Engineering an antibody Fv against a PadR C-terminal domain-containing protein

The target is a transcription regulator PadR C-terminal domain-containing protein from Actinomycetes, and the sequence used here may represent just one domain of it.

Target sequence: MKPDDLRRHLDEEARFFAEAAARYEEYPKAKDRGEFGDSPQTRSMRIAIEAGVRLYRTLAEWAEWAKTVPPNSSATTDS

The binder is an antibody Fv with this starting sequence: VH: QVQLQQSDAELVKPGASVKISCKASGYNFEVYQTHWAKQKPEQGLEWIGYIFPLLDITKYNEKFKGKATLTADKSSSTAYMQLNSLTSEDSAVYFCKRDDQGHWGQGTTLTVSS VL: DIQMTQSPASLSVSVGETVTITCRASENIDKYLAWYQQKQGKSPQLLVYATNKLADGVPSRFSGSGSGTQYSLKINSLQSEDFGSYYCQHFYSDSYTFGGGTRLEIK

Predicted complex (target, then binder):
């Protein structure tokens, strides 16, 4: 995989994971505001979706970190 | 303001299928469950099931498995219920509602007549 | 599935009276219960959720109570606009069973 292809792929993944986290976060926010019923099922779902939100945020952060890793062991300056 | 607008009344023949729609407005449709209920004339309410668009989860009352199919279109904020192999026992008013305790649609009357 | 037994099935009362409608669950539902009002030809409307919390815009003459398997809706000083049908529903499990309903008729 060429370095530019990897960076583009990581940019796409970082965006995808961040967007997924934001979309899933809407459920915990609505639940915490009392915008729908309160039941054992919705409480359990609140917990499960929170795990998903945190997972996607971690993956987005990982993808952002991976873009900062040097593409090769080359000693040349790219500046 | 929260609103659920259901499709018009249907008159259909036995053995046919029908698809009832429930268009949501005034809220983020995908983060709420949309529930469906059946009410026959002079009878109580029966819970059919729900769809949760965010995770594409459906749950059904066992009585309605195979009878009802719940789907949703997130881009149009619309939930659908398809009822198959219709009989006179399916003649009822069908309601959608937001989440397990939320706002109700106006109802869709289904009449199955031979 | 959790059975919901609602009583009475029907009731004829005068304006100004106090009415109590009950729902009994076949097992503990831990206050996960709502009450709905349905007027003739209309969709149900939420009155009470979580046993005793009034929905927005519901008059204070309505109140809910209960715990475990026994729940009640009380209407103080009944008004003419309160006639119709009343239903309970539990939310303790994925069965979401309704009570059989109570038809409230004004004399």
């Amino acid at each position: 995989m060429k370095p530019d292809d990897l960076r583009r792929h990581l940019d796409e993944e970082a965006r995808f994971f961040a967007e997924a986290a934001a979309r899933y976060e809407e459920y915990p926010k609505a639940k915490d505001r009392g915008e729908f019923g309160d039941s054992p099922q919705t409480r359990s779902m609140r917990i499960a979706i929170e795990a998903g939100v945190r997972l996607y945020r971690t993956l987005a952060e990982w993808a952002e970190w991976a873009k900062t890793v040097p593409p090769n062991s080359s000693a040349t300056t790219d500046s | 303001q929260v609103q659920l607008q259901q499709s018009d009344a249907e008159l259909v023949k036995p053995g046919a299928s029908v698809k009832i729609s429930c268009k949501a407005s005034g809220y983020n449709f995908e983060v709420y469950q949309t529930h469906w209920a059946k009410q026959k004339p002079e009878q109580g309410l029966e819970w059919i099931g729900y769809i949760f668009p965010l995770l594409d989860i459906t749950k059904y009352n066992e009585k309605f498995k195979g009878k009802a199919t719940l789907t949703a279109d997130k881009s149009s904020s619309t939930a659908y219920m398809q009822l198959n192999s219709l009989t006179s026992e399916d003649s009822a008013v069908y309601f959608c509602k937001r989440d397990d305790q939320g706002h109700w649609g106006q109802g869709t009357t289904l009449t199955v007549s031979s | 599935d959790i059975q919901m037994t609602q009583s009475p099935a029907s009731l004829s009362v005068s304006v100004g009276e106090t009415v109590t409608i009950t729902c009994r669950a076949s097992e503990n539902i831990d206050k996960y219960l709502a009450w709905y009002q349905q007027k003739q030809g209309k969709s149900p409307q939420l009155l009470v959720y979580a046993t005793n919390k009034l929905a927005d815009g519901v008059p204070s003459r309505f109140s809910g109570s209960g715990s475990g398997t026994q729940y009640s809706l009380k209407i103080n000083s009944l008004q003419s606009e309160d006639f119709g049908s009343y239903y309970c529903q539990h939310f303790y499990s994925d069965s979401y069973t309704f009570g059989g309903g109570t038809r409230l008729e004004i004399k």

The site comprises a helix carrying R23, Y24, E26, Y27, A30 and R33, an acidic loop from G34 to S39, and a second helix carrying P40 to R43, M45 and I49. Binder residues are marked VH or VL, and unmarked residues belong to the target. Numbering is sequential along each chain and follows no antibody scheme.

Every structure and outcome here comes from computing and comparing predicted complexes, with nothing measured. Each mutant is made from, and judged against, the best design so far, called the parent.

1. VH D99G with VL Y32D leaves predicted binding essentially unchanged. Glycine gives up most of the packing of VH D99 on F36. VL Y32 lies against D38, S39 and P40 and hydrogen bonds to R43, whereas the aspartate meets G37 and bonds to the backbone of D38. The new contacts may offset the lost ones. The starting design remains the parent.

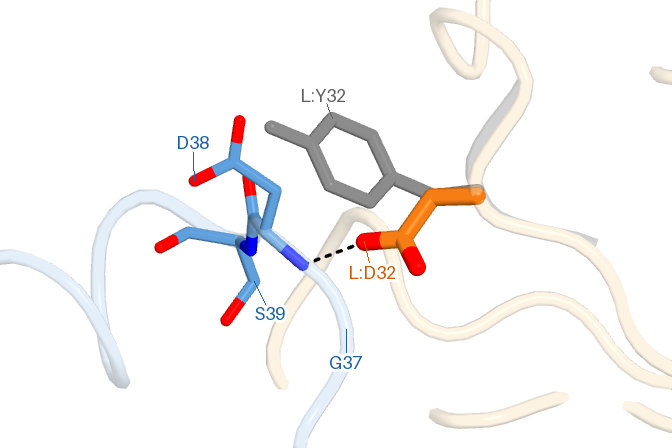
VL Y32D beside G37, D38 and S39, with the parent laid onto the new pose, the old side chain gray, the new one orange and target residues blue. Throughout, dashed lines are the polar contacts of just the one model drawn; the description keeps to bonds found in a majority of the models.

2. VH D99E with VL F91S is computed to be favorable. Glutamate rests on F36 as the aspartate does. Serine keeps the phenylalanine's faint contacts with S39, P40 and Q41 and also brushes D38. A small hydroxyl side chain may suit this polar loop, but the contacts differ too little to explain the gain. Both changes are carried forward.

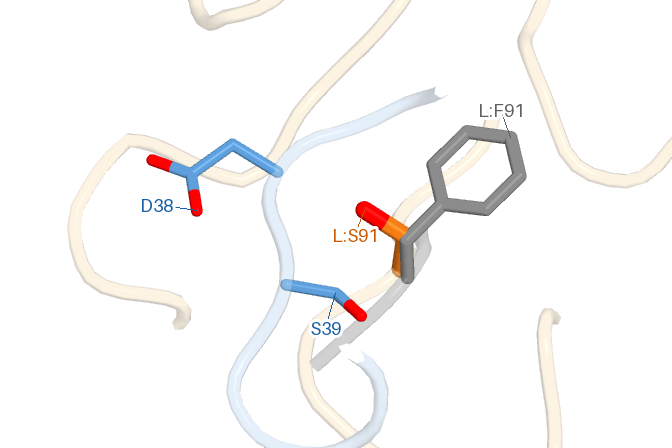
VL F91S next to D38 and S39.

3. With VL Y32F and VL S93E, predicted affinity is lower. Phenylalanine still covers D38, S39 and P40, but without a hydroxyl it only leans on R43 and the hydrogen bond disappears. VL S93E trades a marginal contact with Q41 for one with P40, while adding negative charge near an acidic loop. Either change could be responsible, and neither is kept.

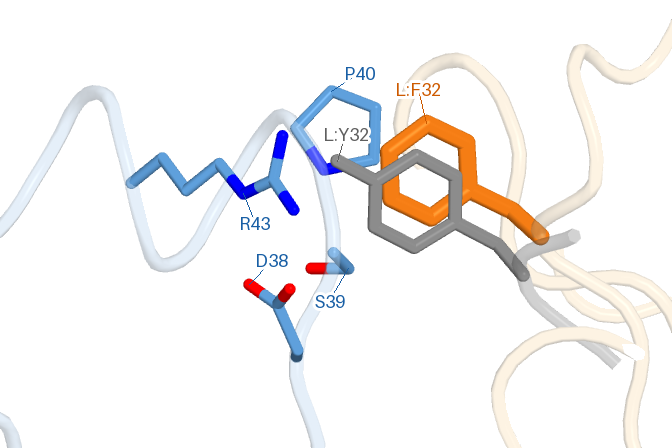
VL Y32F with D38, S39, P40 and R43.

4. VH V31I and VL D94F give a predicted gain. Isoleucine retains the valine's contacts with E26 and Y27 and extends to F36, plausibly burying more nonpolar surface. VL position 94 only grazes Q41 before and after. Elsewhere, VH L54 gains packing on I49, VH L55 on Y24, and VL Y96 forms a hydrogen bond to Q41. The credit cannot be divided between the changes, and this mutant becomes the parent.

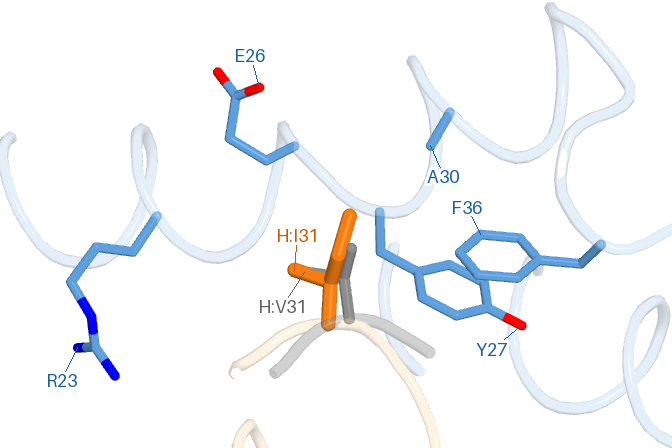
VH V31I among R23, E26, Y27, A30 and F36.

5. The mutant carrying VH Y32F, VH Q33E and VH I57S underperforms in silico. The ring at VH position 32 stays on F36 but loses its hydrogen bond to E35, and serine gives up the isoleucine's light touch on M45. VH E33 gains a hydrogen bond to Q41, whose packing partner switches from VL Y96 to VL F94. The new contacts apparently fail to cover the cost, so the parent stands.

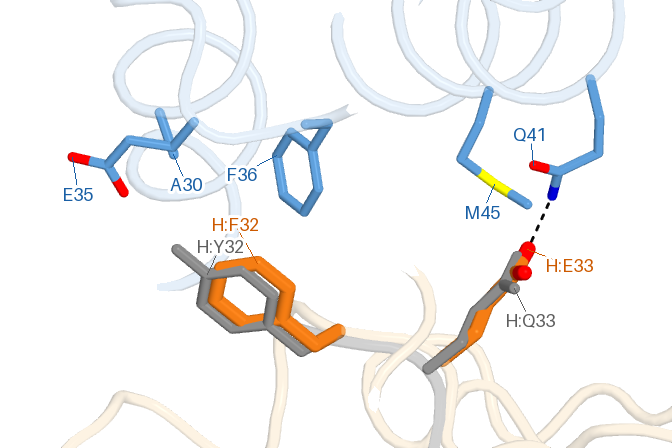
VH Y32F and VH Q33E with A30, E35, F36, Q41 and M45.

6. Combining VH L55F with VL Y92D greatly reduces predicted binding. In the parent, VH L55 sits against Y24 and I49, and VL Y92 against P40. The mutant cannot be placed reliably on the target, so crowding by the phenylalanine and loss of the tyrosine's packing are only possible explanations. Both changes are discarded.

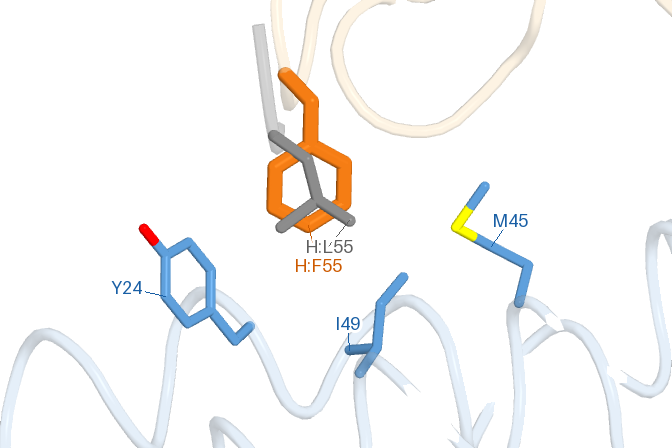
VH L55F near Y24, M45 and I49.

7. VH Q33E with VH L55F produces a large predicted loss. The parent's glutamine skims Q41 and its leucine contacts Y24 and I49, but the mutant has no dependable binding geometry. Since VH E33 allows a defined complex in mutant 5, suspicion falls on VH L55F, shared with mutant 6, whose rigid ring may fit poorly here. The parent is retained.

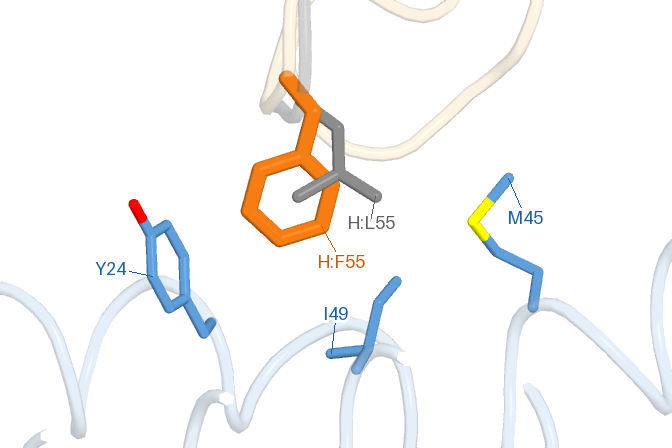
VH L55F shown with Y24, M45 and I49.

8. VH I31H with VL Y96D is computed to be strongly unfavorable. A polar ring replaces the isoleucine lying on E26, Y27 and F36, and a short acid replaces the tyrosine that packs and hydrogen bonds with Q41. Either could disrupt the interface, but no trustworthy complex emerges to distinguish them. Neither is kept.

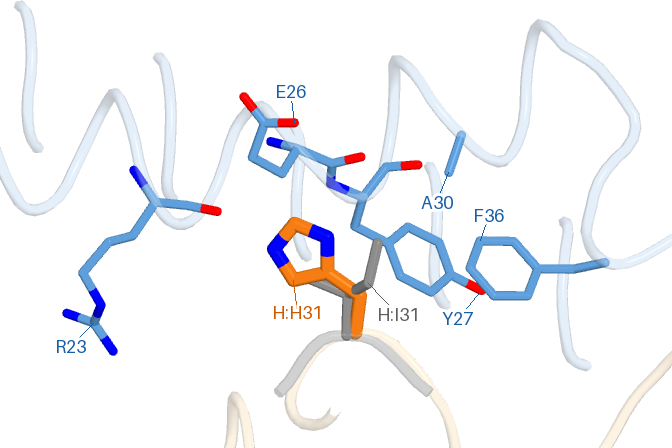
VH I31H laid onto the parent's pose, with R23, E26, Y27, A30 and F36.

9. With VH Y32F, VL Y92D and VL S95P, predicted affinity is much higher. The binder shifts on the target. VH F32 gives up the hydrogen bond to E35 and nestles against E26, Y27 and A30 as well as F36, while VH R98 forms a salt bridge with E35. The backbone of VH N28 bonds to E26, VH I31 leaves E26 and F36 for Y24, and VH E30 loses its salt bridge to R23. VL D92 retains little of the contact with P40, and VL P95 loses the serine's faint contact with Q41.

Removing the hydroxyl may let the ring settle between helix and loop. Yet VH Y32F and VL Y92D each appear in an earlier unfavorable mutant, so their value may depend on context, and no single change earns the credit. All three enter the new parent.

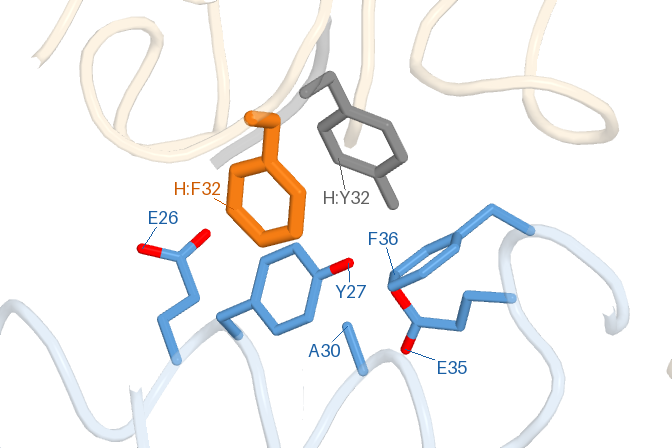
VH Y32F amid E26, Y27, A30, E35 and F36.

10. VH F32A, VH L54W and VH D100H together sharply reduce predicted binding. Alanine removes the ring that spans E26, Y27, A30 and F36. Histidine replaces an aspartate that hydrogen bonds to S39 and Q41, and tryptophan adds bulk where leucine just reaches Y24. The mutant's placement is too uncertain to show which matters most, and it is set aside.

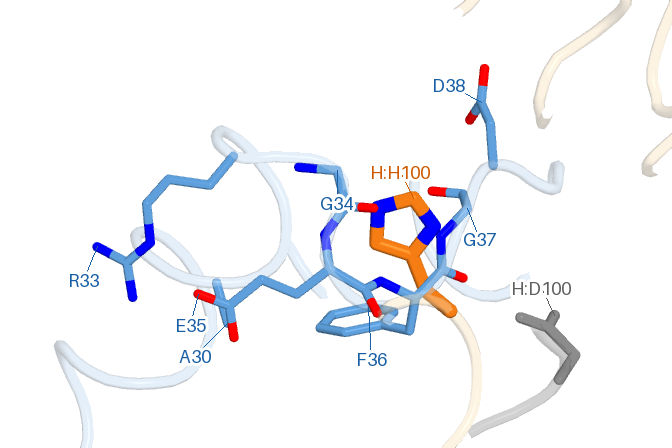
VH D100H laid onto the parent's pose, with A30 and R33 through D38.

11. For VH R98Y with VH D100N, the result is a large predicted loss. Tyrosine forfeits the salt bridge to E35 and finds no lasting partner. Asparagine bonds to K31 and E35 instead of S39 and Q41, and neighboring VH Q101 loses its bond to the D38 backbone. Some packing is gained, including VH F52 on I49, but it seems a poor exchange for this polar network. The parent stands.

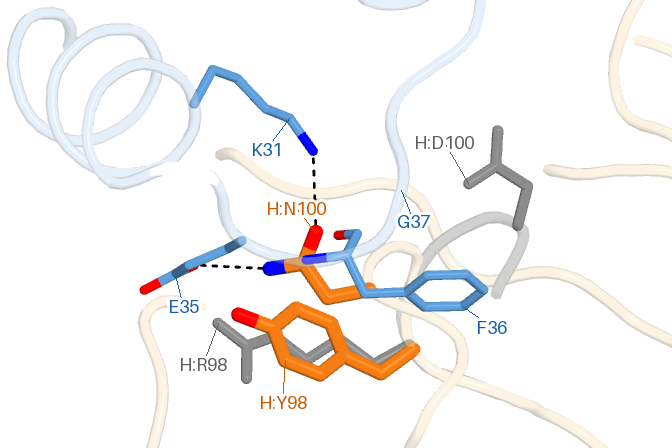
VH D100N and VH R98Y with K31, E35, F36 and G37, the parent laid onto the new pose.

12. The pair VH Y27F and VH G102R underperforms by a wide margin in silico. The original residues make only glancing contacts, VH Y27 with E26 and VH G102 with E35 and F36, and the mutant gives no reliable complex. The contacts do not explain so large an effect, although CDR-H3 may need glycine's small size or backbone freedom. Both changes are dropped.

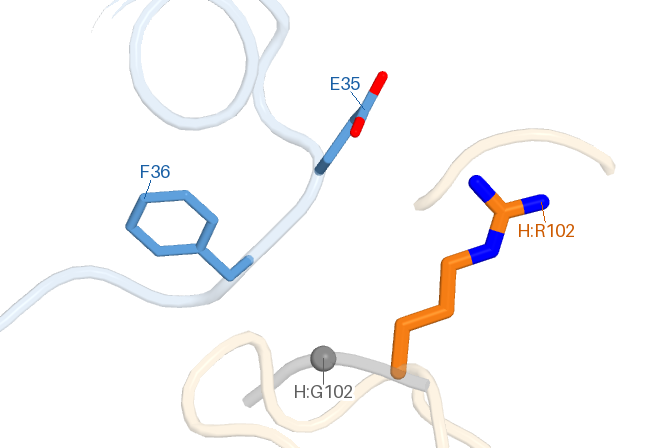
VH G102R beside E35 and F36.

13. VH L54K with VL S91K makes predicted affinity much lower. VH K54 gains a hydrogen bond to Y24. VL K91, however, only skirts the loop, losing the serine's bond to the D38 backbone and its packing on S39. VH D100 also loses its bond to S39, and VH I31 its packing on Y27. Close fit at the loop appears to matter more than complementary charge, and the parent is retained.

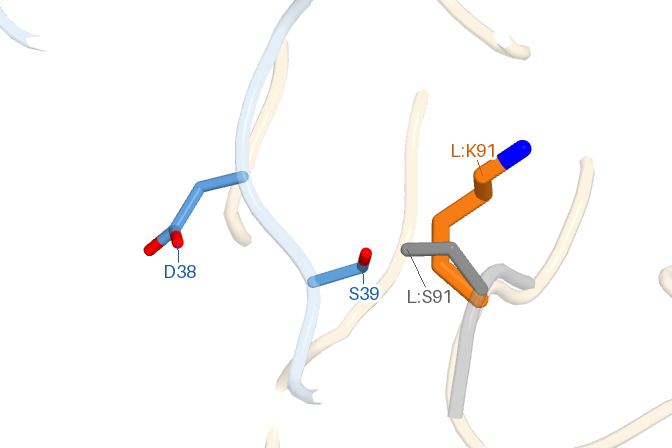
VL S91K alongside D38 and S39.

14. VH I31L with VH E99K is computed to be highly unfavorable. Leucine moves the branch point of a side chain resting on Y24 and Y27, while lysine reverses the charge of one resting on F36. Shape or charge could be the cause, but there is no credible pose in which to examine them. Neither change is kept.

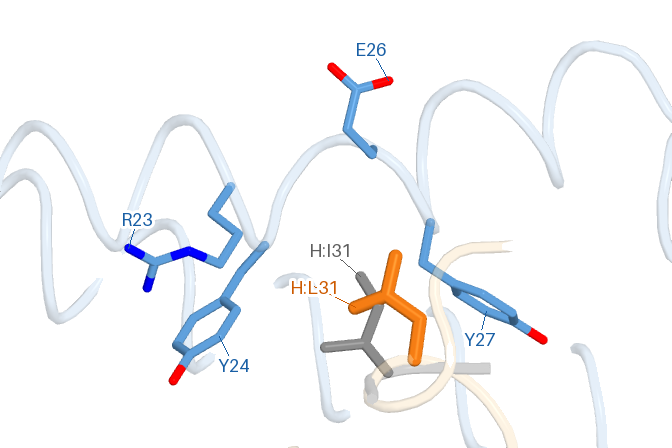
VH I31L with R23, Y24, E26 and Y27.

15. VH I31P, VL D92F and VL F94L bring a large predicted loss. Proline replaces the isoleucine on Y24 and Y27 and may distort CDR-H1. In CDR-L3, the ring against Q41 is removed and another is added where the aspartate scarcely meets P40. The new contacts are unknown because the binder has no well-defined position, and the mutant is discarded.

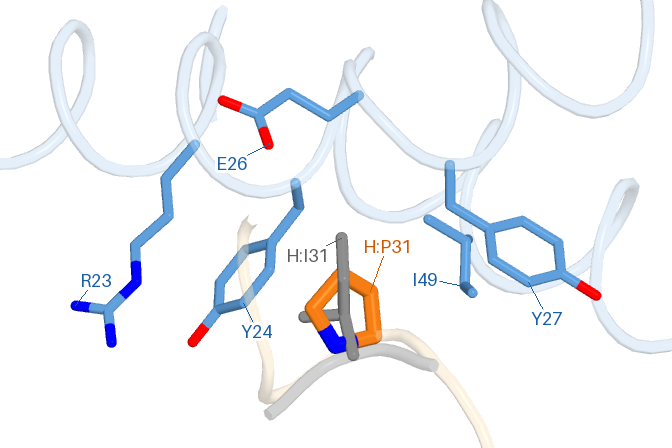
VH I31P near R23, Y24, E26, Y27 and I49.

16. With VH D100N and VL S91K, predicted binding is greatly reduced. Asparagine lies on F36 and lysine makes only fleeting contacts, so their hydrogen bonds to S39, Q41 and the D38 backbone are lost. The binder shifts, restoring the salt bridge from VH E30 to R23 but taking VH I31 off Y24 and VH F32 off E26. This suggests that the loop hydrogen bonds help hold the parent's orientation. The parent stands.

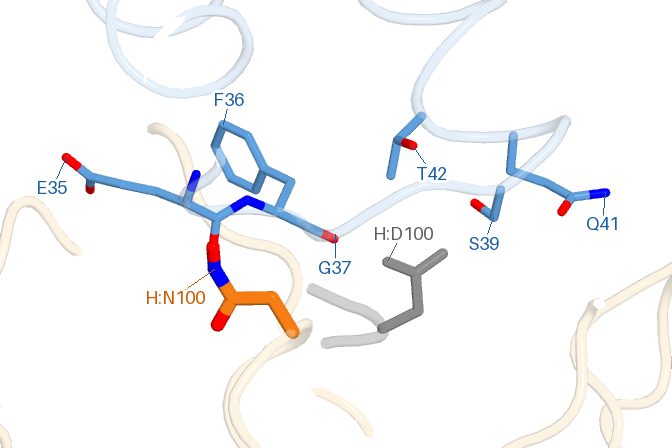
VH D100N with E35, F36, G37, S39, Q41 and T42.

17. The combination of VH N28V, VH F32Y and VH G102A strongly underperforms in silico. VH N28 bonds to E26 through its backbone, which valine could in principle preserve. Tyrosine returns a hydroxyl to the ring lodged against E26, Y27, A30 and F36, and alanine enlarges the glycine near E35 and F36. With no reliable model of the complex, the cause remains open. None is carried forward.

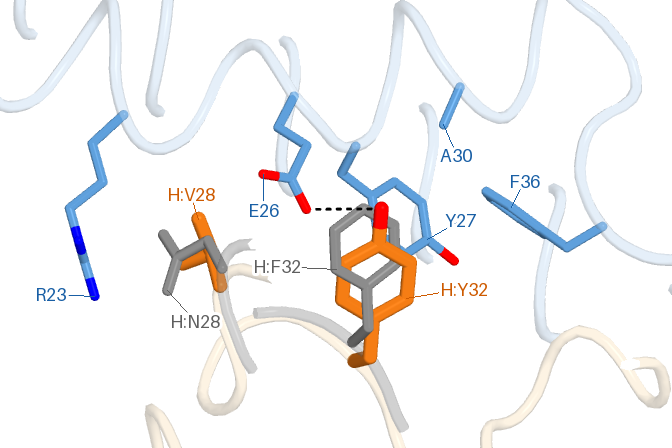
VH F32Y and VH N28V among R23, E26, Y27, A30 and F36.

18. VH E99Y with VL S91L gives much lower predicted affinity. Tyrosine exchanges the glutamate's contact with F36 for a hydrogen bond to S39 and packing on T42, while leucine loses the serine's bond to the D38 backbone. The binder shifts with several of the same effects as in mutant 16, including loss of the backbone bond from VH N28 to E26. Larger side chains at the loop may push it out of register, and the parent is retained.

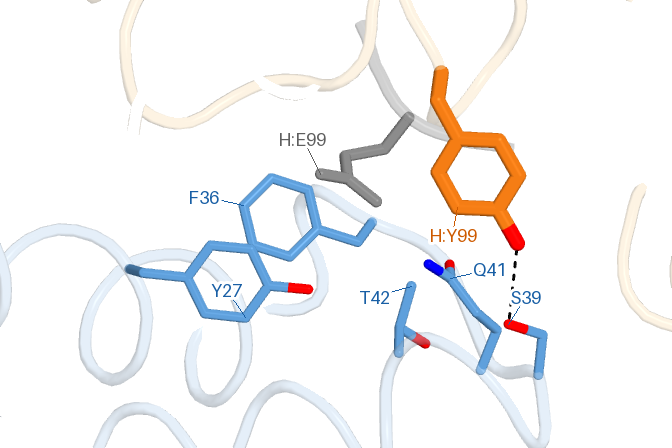
VH E99Y with Y27, F36, S39, Q41 and T42.

The best design is mutant 9, which has a confidently modelled interface and far outperforms the start in silico. It carries VH V31I, VH Y32F and VH D99E, together with VL F91S, VL Y92D, VL D94F and VL S95P.

Final sequence: VH: QVQLQQSDAELVKPGASVKISCKASGYNFEIFQTHWAKQKPEQGLEWIGYIFPLLDITKYNEKFKGKATLTADKSSSTAYMQLNSLTSEDSAVYFCKREDQGHWGQGTTLTVSS VL: DIQMTQSPASLSVSVGETVTITCRASENIDKYLAWYQQKQGKSPQLLVYATNKLADGVPSRFSGSGSGTQYSLKINSLQSEDFGSYYCQHSDSFPYTFGGGTRLEIK

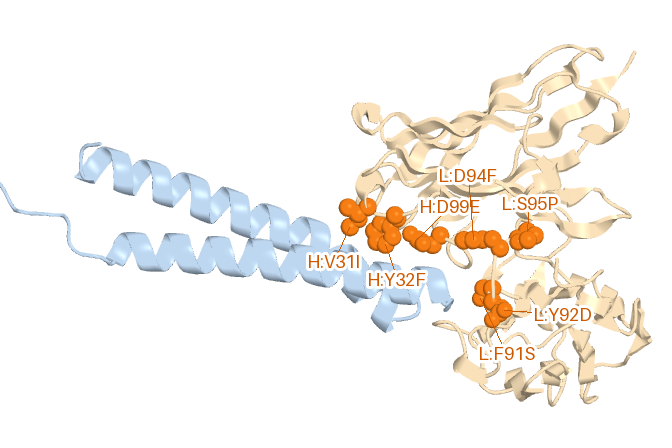
The whole final complex, with the target pale blue, the binder pale orange and side chains that differ from the start as orange spheres.

On the target's helices, the predictions favor well-fitted nonpolar side chains: isoleucine at VH 31 against Y24 and Y27, and phenylalanine at VH 32 between the first helix and F36. VH F52 adds packing on M45.

Along the loop and the start of the second helix, they favor precisely placed polar groups: arginine at VH 98 for E35, aspartate at VH 100 for S39 and Q41, and a small serine at VL 91 for the D38 backbone. VH Q33 and VH Q101 extend this network, and VH E99 rests on F36. Aromatic rings border it, with VL Y32 on D38 to P40 and R43, VL Y49 on G34 and G37, and VL F94 on Q41.

The predictions disfavor designs with lysine or leucine at VL 91, phenylalanine at VH 55, or histidine, leucine or proline at VH 31, as well as the replacements tried for VH R98, VH D100 and VH G102. Because every mutant combines changes, these preferences are inferences. Across them, a new hydrogen bond does not appear to repay disturbing the packing and polar contacts already in place.